# Replacements in a nanobody against a glutathione S-transferase N-terminal domain-containing protein

The target is a glutathione S-transferase N-terminal domain-containing protein from Sphingomonadaceae.

Target sequence: MNMSEFRPVLYLKASCPFCLKVAAFLCEADLLDGCDMREFWPGDEREQPIRAELAAHLETVTLPAMQYAPDAYMTESDAIIQHFAEQSGIDPDALPFFQYVVSGPMRRMREQFMEIRRLSQEAVPVA

Starting nanobody, numbered sequentially along the chain: QVQLQESGGGLVQAGGSLRLSCTTSGRFTGDGLVSWFRQAPGEEREFVGAIDWVSDFTYYADSVKGRFTISRDNAKNTFYLQMNSLKTEDTAVYYCAASSDTMDDDPKLYAYWGQGTQVTVSS

Structure prediction before any mutation:
Amino acid sequence: MNMSEFRPVLYLKASCPFCLKVAAFLCEADLLDGCDMREFWPGDEREQPIRAELAAHLETVTLPAMQYAPDAYMTESDAIIQHFAEQSGIDPDALPFFQYVVSGPMRRMREQFMEIRRLSQEAVPVA
Amino acid sequence: QVQLQESGGGLVQAGGSLRLSCTTSGRFTGDGLVSWFRQAPGEEREFVGAIDWVSDFTYYADSVKGRFTISRDNAKNTFYLQMNSLKTEDTAVYYCAASSDTMDDDPKLYAYWGQGTQVTVSS
Repeated sequence: MNMSEFRPVLYLKASCPFCLKVAAFLCEADLLDGCDMREFWPGDEREQPIRAELAAHLETVTLPAMQYAPDAYMTESDAIIQHFAEQSGIDPDALPFFQYVVSGPMRRMREQFMEIRRLSQEAVPVA
Repeated sequence: QVQLQESGGGLVQAGGSLRLSCTTSGRFTGDGLVSWFRQAPGEEREFVGAIDWVSDFTYYADSVKGRFTISRDNAKNTFYLQMNSLKTEDTAVYYCAASSDTMDDDPKLYAYWGQGTQVTVSS
């Protein structure tokens, strides 16, 4: 398969907010139809084969991940989004739904997670 | 795509202070963490602390809580680790790392790493 005909393969973990971030961008940018999507739920039959494939090509296996050329893989949701943004000329900062997702619910989720960590550190018992 | 460079390491006496810098280049989009890790010879990388680069919320490993503080300067694309009341057991190579896809302290979840800066605390 030559590089000009390669369809990117996106590897997604269900319920993963970083995978949602990639999907939201691709959907609003109208790029989703150009990708093959391979999703697993934690613990289902697809998880182990997907992680094994990724581990053969990536030092760190995290989701989302993408195969963007025959032997080329990457991770990190923002790097994946940047890859498509550069190829398409679409500016993620100009996409209002994508920006709402990133700057609203996802940011709030991260803040709440960090607050839980802060509260857990403050709850250390006095001996 | 994101490049990190630590600086500010050196030799310092126990009880002293040192400030490390992590200068970032490339594009940070959306939410993410900048975290500090350290590694003594023959040991695994140990989490030190993290800052969410959007909210500036910070948290720390128990071993450094109250002595170390993470901050940033957006104008300079730089994150700082202020280390006070240093102990000989703080001797290590200090790394900054970044990821947009983790809220965890596991070094295996970070995609971007600096080359490290040596901190040596003498008694």

Every statement about binding comes from a prediction, with structures and outcomes alike computed rather than measured.

## S99N

What happens when the binder's Ser99, in CDR3, becomes a somewhat larger asparagine?

Result: The mutant underperforms the starting design, our baseline, by a wide margin in silico. Ser99 hydrogen-bonds to the target's Glu76, whereas the mutant cannot be placed reliably on the target. The site may have little room beyond a serine hydroxyl.

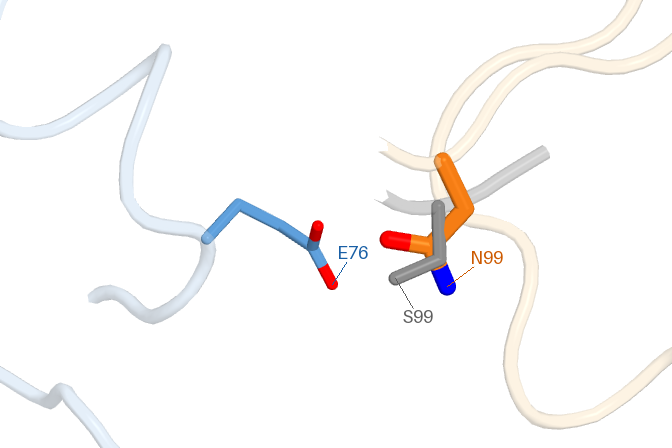
S99N beside target Glu76, with the old side chain in gray, the new one in orange and the target in blue. Here and below, any dashes link polar atoms that lie close in one sampled model; the text follows the consensus of the predictions, so the two can differ.

## D101L

How does a hydrophobic leucine fare in place of CDR3's Asp101?

Result: In silico, it severely underperforms the baseline. Asp101 lies against target Phe18, Glu76 and Ser77 and hydrogen-bonds to Ser77, while leucine yields no dependable pose. Those hydrogen bonds may outweigh the cost of a negative charge near Glu76.

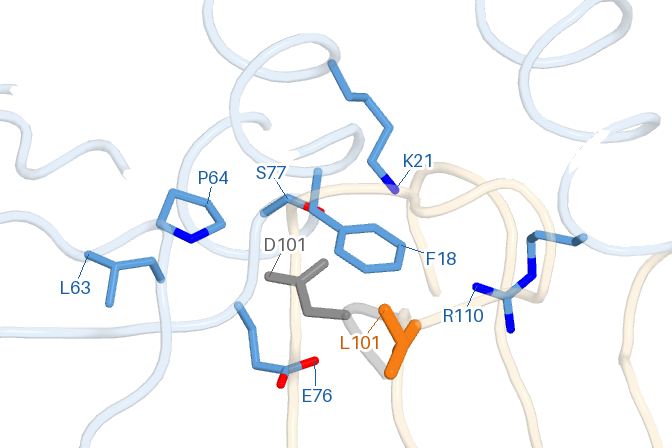
D101L laid onto the baseline's pose, with target residues including Phe18, Glu76 and Ser77.

## T29I

What does CDR1 make of isoleucine, branched like Thr29 but nonpolar?

Result: This mutant outperforms the baseline in silico and takes its place. Threonine hydrogen-bonds to target Asp78. Isoleucine does so through its backbone and also nestles against target Asp78, Ile81, Pro92 and Phe98. Covering this largely hydrophobic patch probably explains the gain.

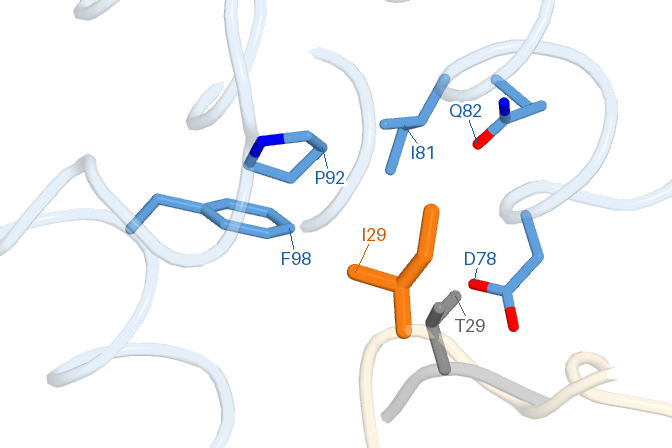
T29I with target Asp78, Ile81, Gln82, Pro92 and Phe98.

## L109A

What follows from trimming CDR3's Leu109 to alanine?

Result: The mutant greatly underperforms in silico. Leucine only grazes target Thr62 and Glu76, and alanine still brushes Thr62, so local contacts explain little. The effect may be indirect: binder Arg27 loses its salt bridge to target Asp93, and binder Ile29 loses its hydrogen bond to Asp78 and its packing against Ile81.

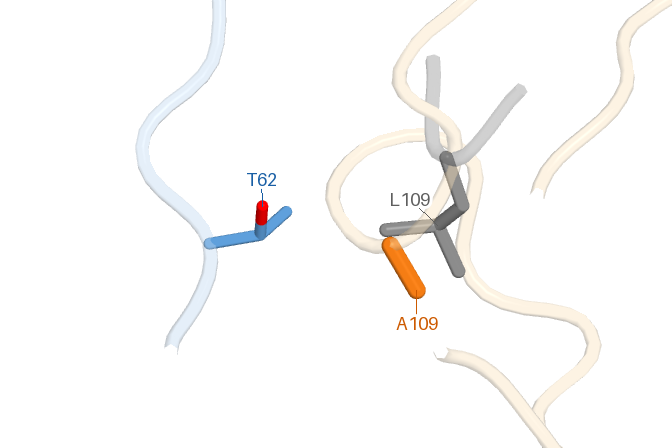
L109A near target Thr62.

## I29K

How does a positively charged lysine compare with CDR1's new isoleucine?

Result: The two perform about equally in silico, and Ile29 stays. Lysine leaves the hydrophobic patch for a salt bridge with target Asp93, which binder Arg27 no longer makes. Position 29 apparently has more than one workable way to meet the target.

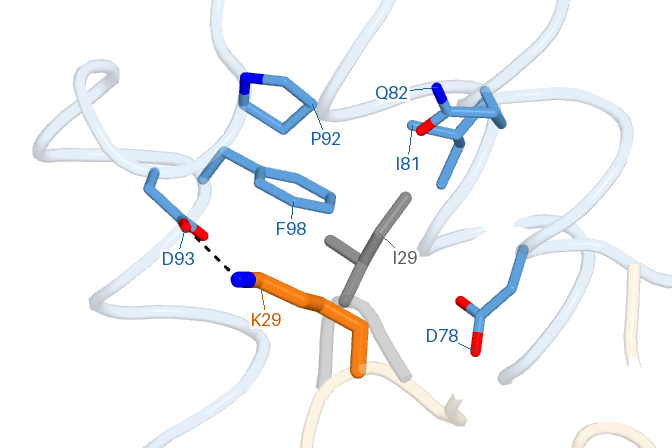
I29K with target residues including Ile81, Pro92, Asp93 and Phe98.

## S99H

What if CDR3's Ser99 becomes histidine?

Result: This replacement heavily underperforms the baseline in silico. The hydrogen bond to target Glu76 disappears, and histidine finds no lasting partner. Binder Gly32, Ser100 and Asp104 also lose contacts, though binder Lys65 gains a hydrogen bond to target Gln121. The bulky ring may displace the loop.

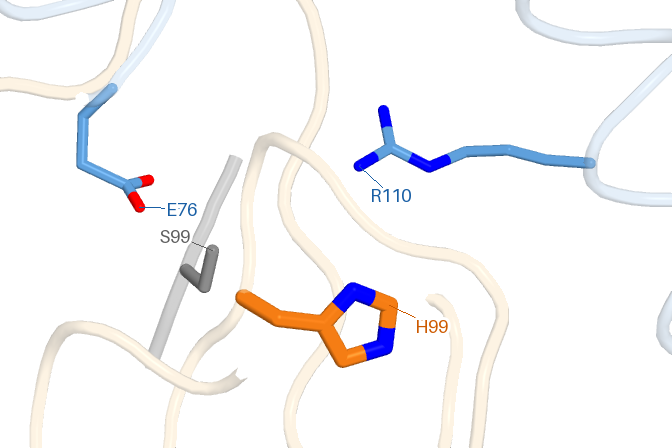
S99H with target Glu76 and Arg110.

## A111R

What comes of a long, positive arginine at CDR3's Ala111?

Result: In silico, the mutant roughly matches the baseline and is not kept. Both side chains rest against target Glu76, and no salt bridge appears despite the opposite charges.

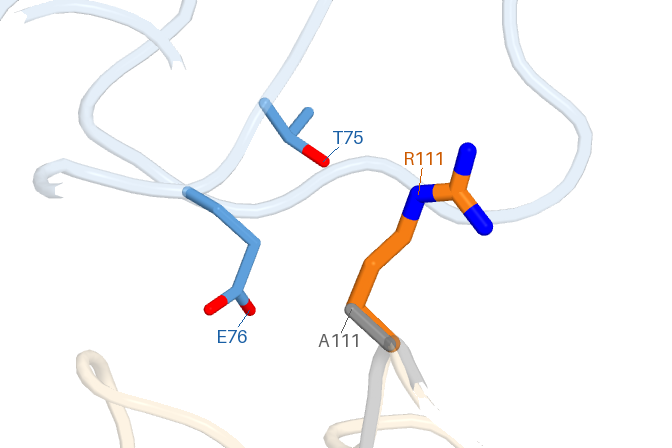
A111R beside target Thr75 and Glu76.

## Y59N

How does CDR2 respond when Tyr59 becomes asparagine?

Result: Predicted performance is about the same, so tyrosine remains. Its ring leans on target Met114 and Arg117, which asparagine only skims. The binder also loses Val54's packing on target Arg107 and Asp104's salt bridge to Arg117, suggesting that these contacts are dispensable here.

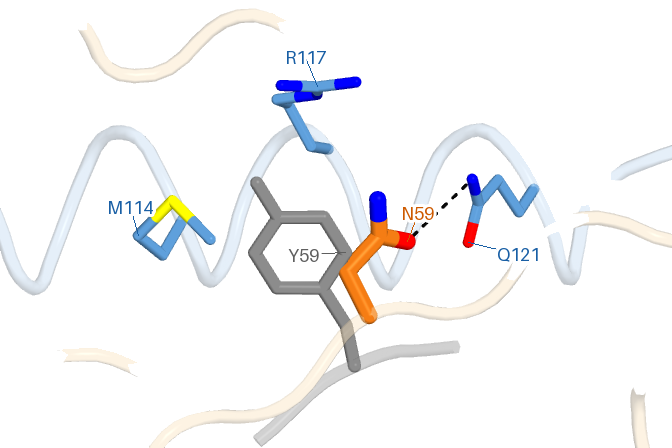
Y59N with target Met114, Arg117 and Gln121.

## D105E

What does lengthening CDR3's Asp105 to glutamate do?

Result: The mutant is about level with the baseline in silico, and aspartate stays. Either acid forms a salt bridge with target Arg117, although with glutamate the neighbouring binder Asp104 loses its own.

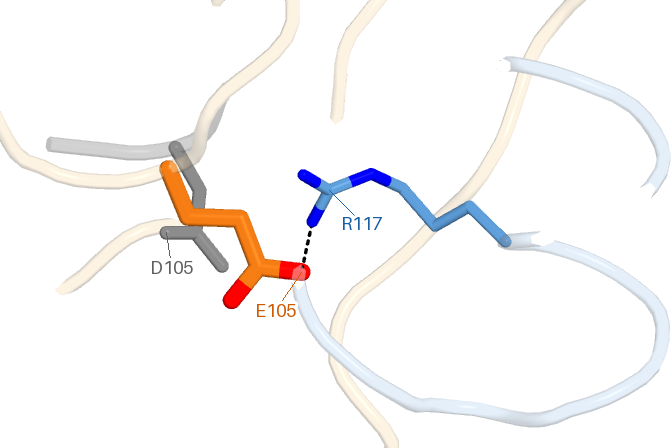
D105E beside target Arg117.

## G30W

What happens when CDR1's Gly30 becomes tryptophan, the largest residue?

Result: Little changes in predicted performance, and the baseline stands. Glycine merely brushes target Val102. Tryptophan spreads over target Asp78, Ile81, Gln82, Pro92 and Phe98 and hydrogen-bonds to Asp78 and Asp93. However, binder Ile29 loses its contacts with Asp78 and binder Arg27 its bridge to Asp93, so gains and losses may cancel.

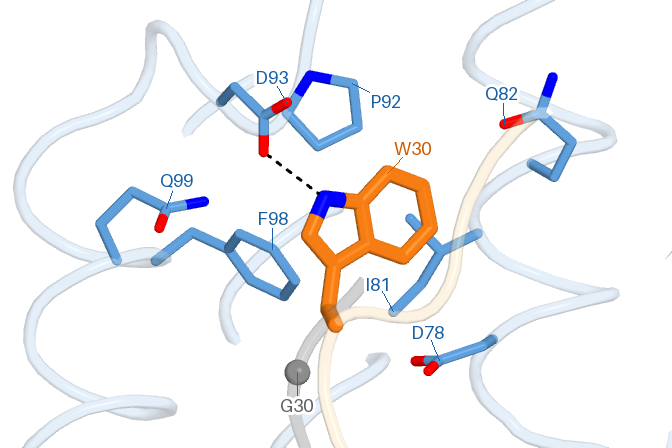
G30W with target residues including Asp78, Ile81, Asp93 and Phe98.

## D101Y

How does tyrosine, with a ring and a hydroxyl, do at CDR3's Asp101?

Result: It underperforms the baseline by a large margin in silico. Aspartate's hydrogen-bonded fit at target Ser77 gives way to an uncertain placement of the binder. As with leucine, the likely inference is that this site prefers a compact polar group.

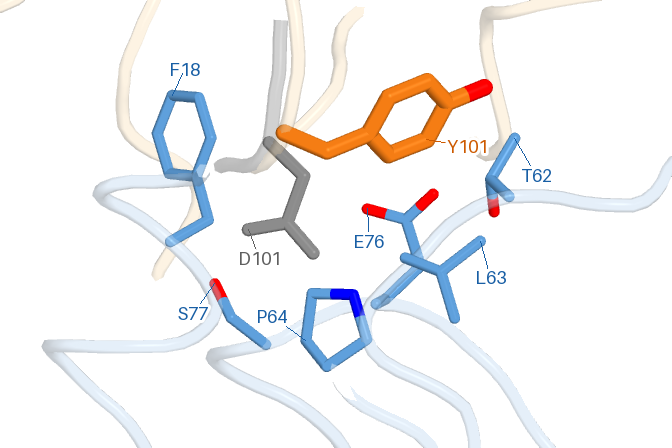
D101Y with target residues including Phe18, Glu76 and Ser77.

## D31G

What is the effect of removing the side chain of CDR1's Asp31?

Result: The glycine mutant outperforms in silico, and D31G joins T29I in the baseline. Aspartate makes a salt bridge with target Arg107 and lies against Arg110. Glycine has only glancing contact with target Lys21, Asp78 and Arg110, and binder Tyr59 loses its packing on target Met114. The contacts do not explain the gain, though glycine's backbone freedom might.

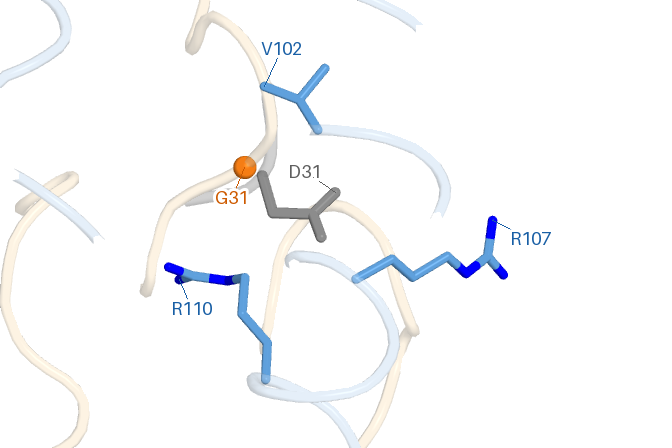
D31G with target Val102, Arg107 and Arg110.

## S99N with T29I and D31G

How does asparagine at CDR3's position 99 fare now that CDR1 has changed?

Result: It underperforms the baseline in silico. This time asparagine keeps the hydrogen bond to target Glu76, but binder Ser100 loses backbone-mediated hydrogen bonds with Glu76 and Asp78, and binder Tyr112 leaves Glu76. Despite new contacts from binder Phe28 and Tyr59, the larger residue seems to cost more by unsettling its neighbours.

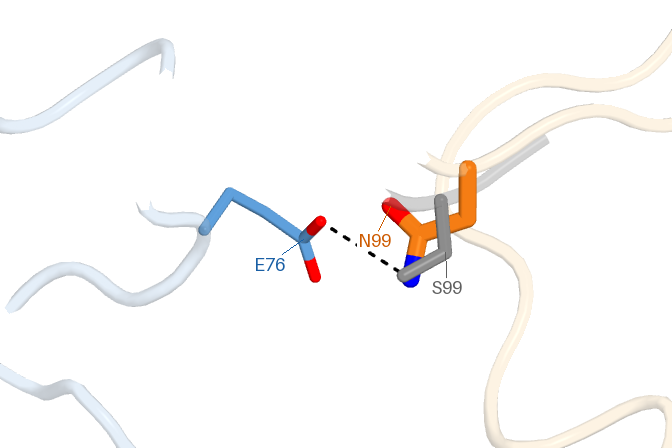
S99N beside target Glu76.

## R27K

Does it matter whether CDR1's position 27 holds arginine or lysine?

Result: The two are comparable in silico, and arginine is retained. Each forms a salt bridge with target Asp93, so either positive group appears to serve.

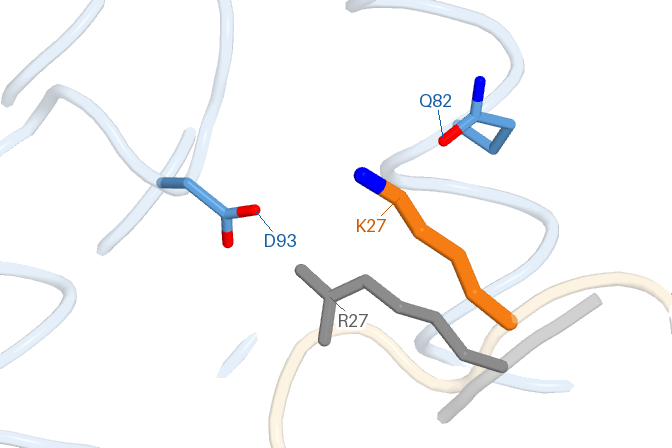
R27K with target Gln82 and Asp93.

## Y59Q

What about glutamine in place of CDR2's Tyr59?

Result: The mutant neither outperforms nor underperforms appreciably in silico, leaving the baseline unchanged. Tyrosine's packing against target Arg117, Arg118 and Gln121 is exchanged for a hydrogen bond to Arg117. Together with Y59N, this suggests a tolerant position.

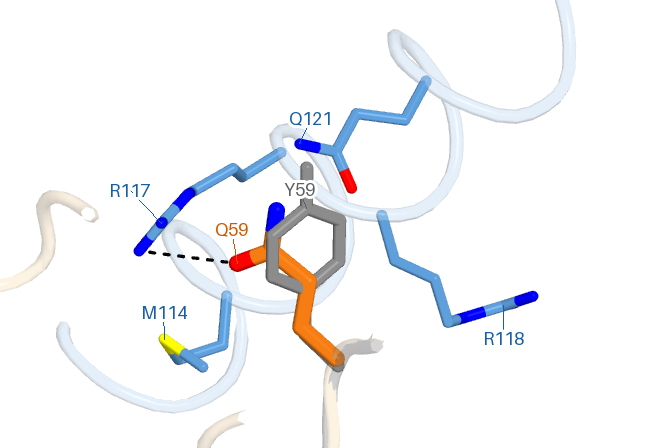
Y59Q with target Met114, Arg117, Arg118 and Gln121.

## S100F

What does an aromatic phenylalanine do at CDR3's Ser100?

Result: In silico, this mutant drastically underperforms the baseline. Serine hydrogen-bonds to target Glu76, Ser77 and Asp78. Phenylalanine retains only the backbone bond to Glu76 and the packing against Asp78. Losing the hydroxyl probably leaves polar target groups without partners.

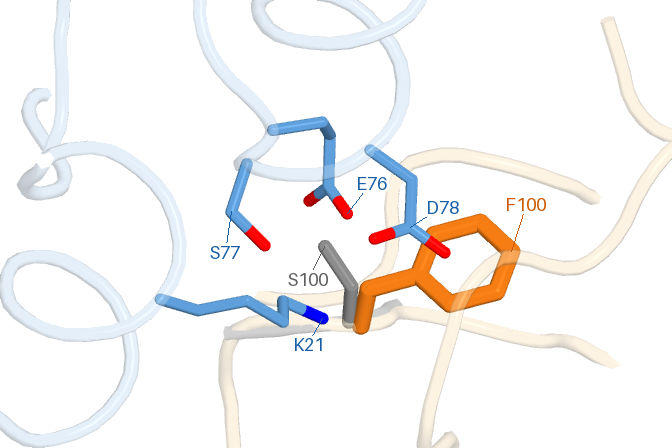
S100F with target Lys21, Glu76, Ser77 and Asp78.

## V54D

How does a negatively charged aspartate compare with CDR2's Val54?

Result: The replacement outperforms the baseline in silico and is carried forward. Valine rests against target Arg107, whereas aspartate hydrogen-bonds to it through the backbone and forms a salt bridge with target Arg110. An acid plausibly suits this arginine-rich helix. Other shifts may contribute, as binder Gln1, Phe28 and Gly30 gain contacts while Gly32 and Ser55 lose some.

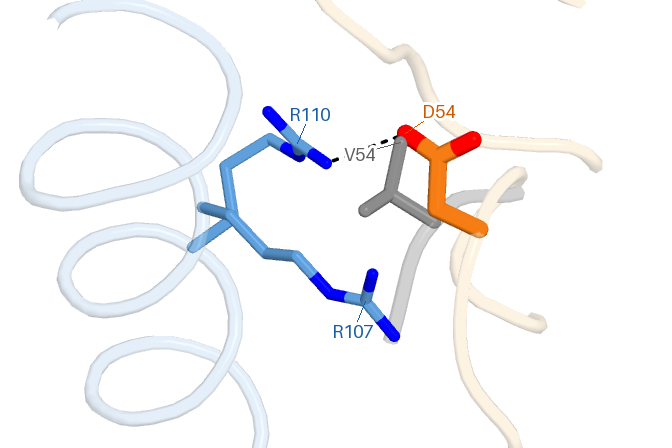
V54D with target Arg107 and Arg110.

## T29I, D31G and V54D together

The best design overall carries these three replacements. It far outperforms the starting nanobody in silico, and its interface is predicted with confidence.

Final sequence: QVQLQESGGGLVQAGGSLRLSCTTSGRFIGGGLVSWFRQAPGEEREFVGAIDWDSDFTYYADSVKGRFTISRDNAKNTFYLQMNSLKTEDTAVYYCAASSDTMDDDPKLYAYWGQGTQVTVSS

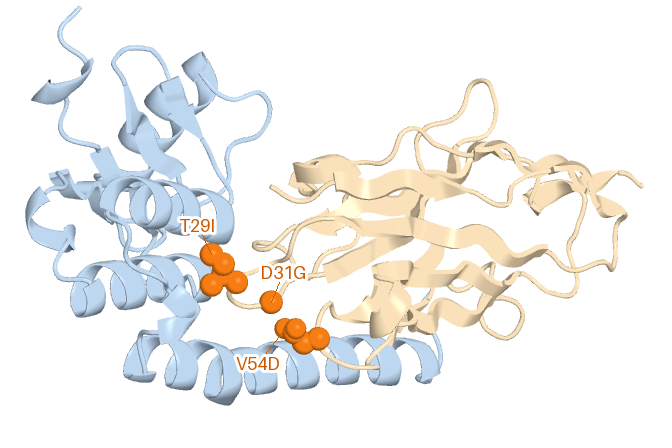
The whole complex, with the target in pale blue, the binder in pale orange and the changes T29I, D31G and V54D as orange spheres.

## What does this target want from a binder?

The predictions favor small polar side chains in CDR3, facing target Glu76, Ser77 and Asp78. Binder Ser99, Ser100 and Asp101 supply the hydrogen bonds there, and every replacement tried at these positions underperforms in silico.

Along the target helix bearing Arg107, Arg110 and Arg117, they favor well-placed acids: binder Asp52 and Asp54 pair with Arg110, and Asp104 and Asp105 with Arg117. Not every salt bridge is worth keeping, since glycine is preferred to aspartate at binder position 31. Binder Leu33, Phe57 and Met103 give target Met114 nonpolar cover, although no mutant tests them.

In CDR1, the predictions favor isoleucine over threonine at position 29, against target Ile81, Pro92 and Phe98, while a lysine reaching target Asp93 does about as well as isoleucine. Binder positions 27, 30, 59, 105 and 111 accept the replacements tried without a clear gain.

The models argue against enlarging binder Ser99, putting hydrophobic or aromatic side chains at 100 or 101, and cutting Leu109 back to alanine, however little it touches the target.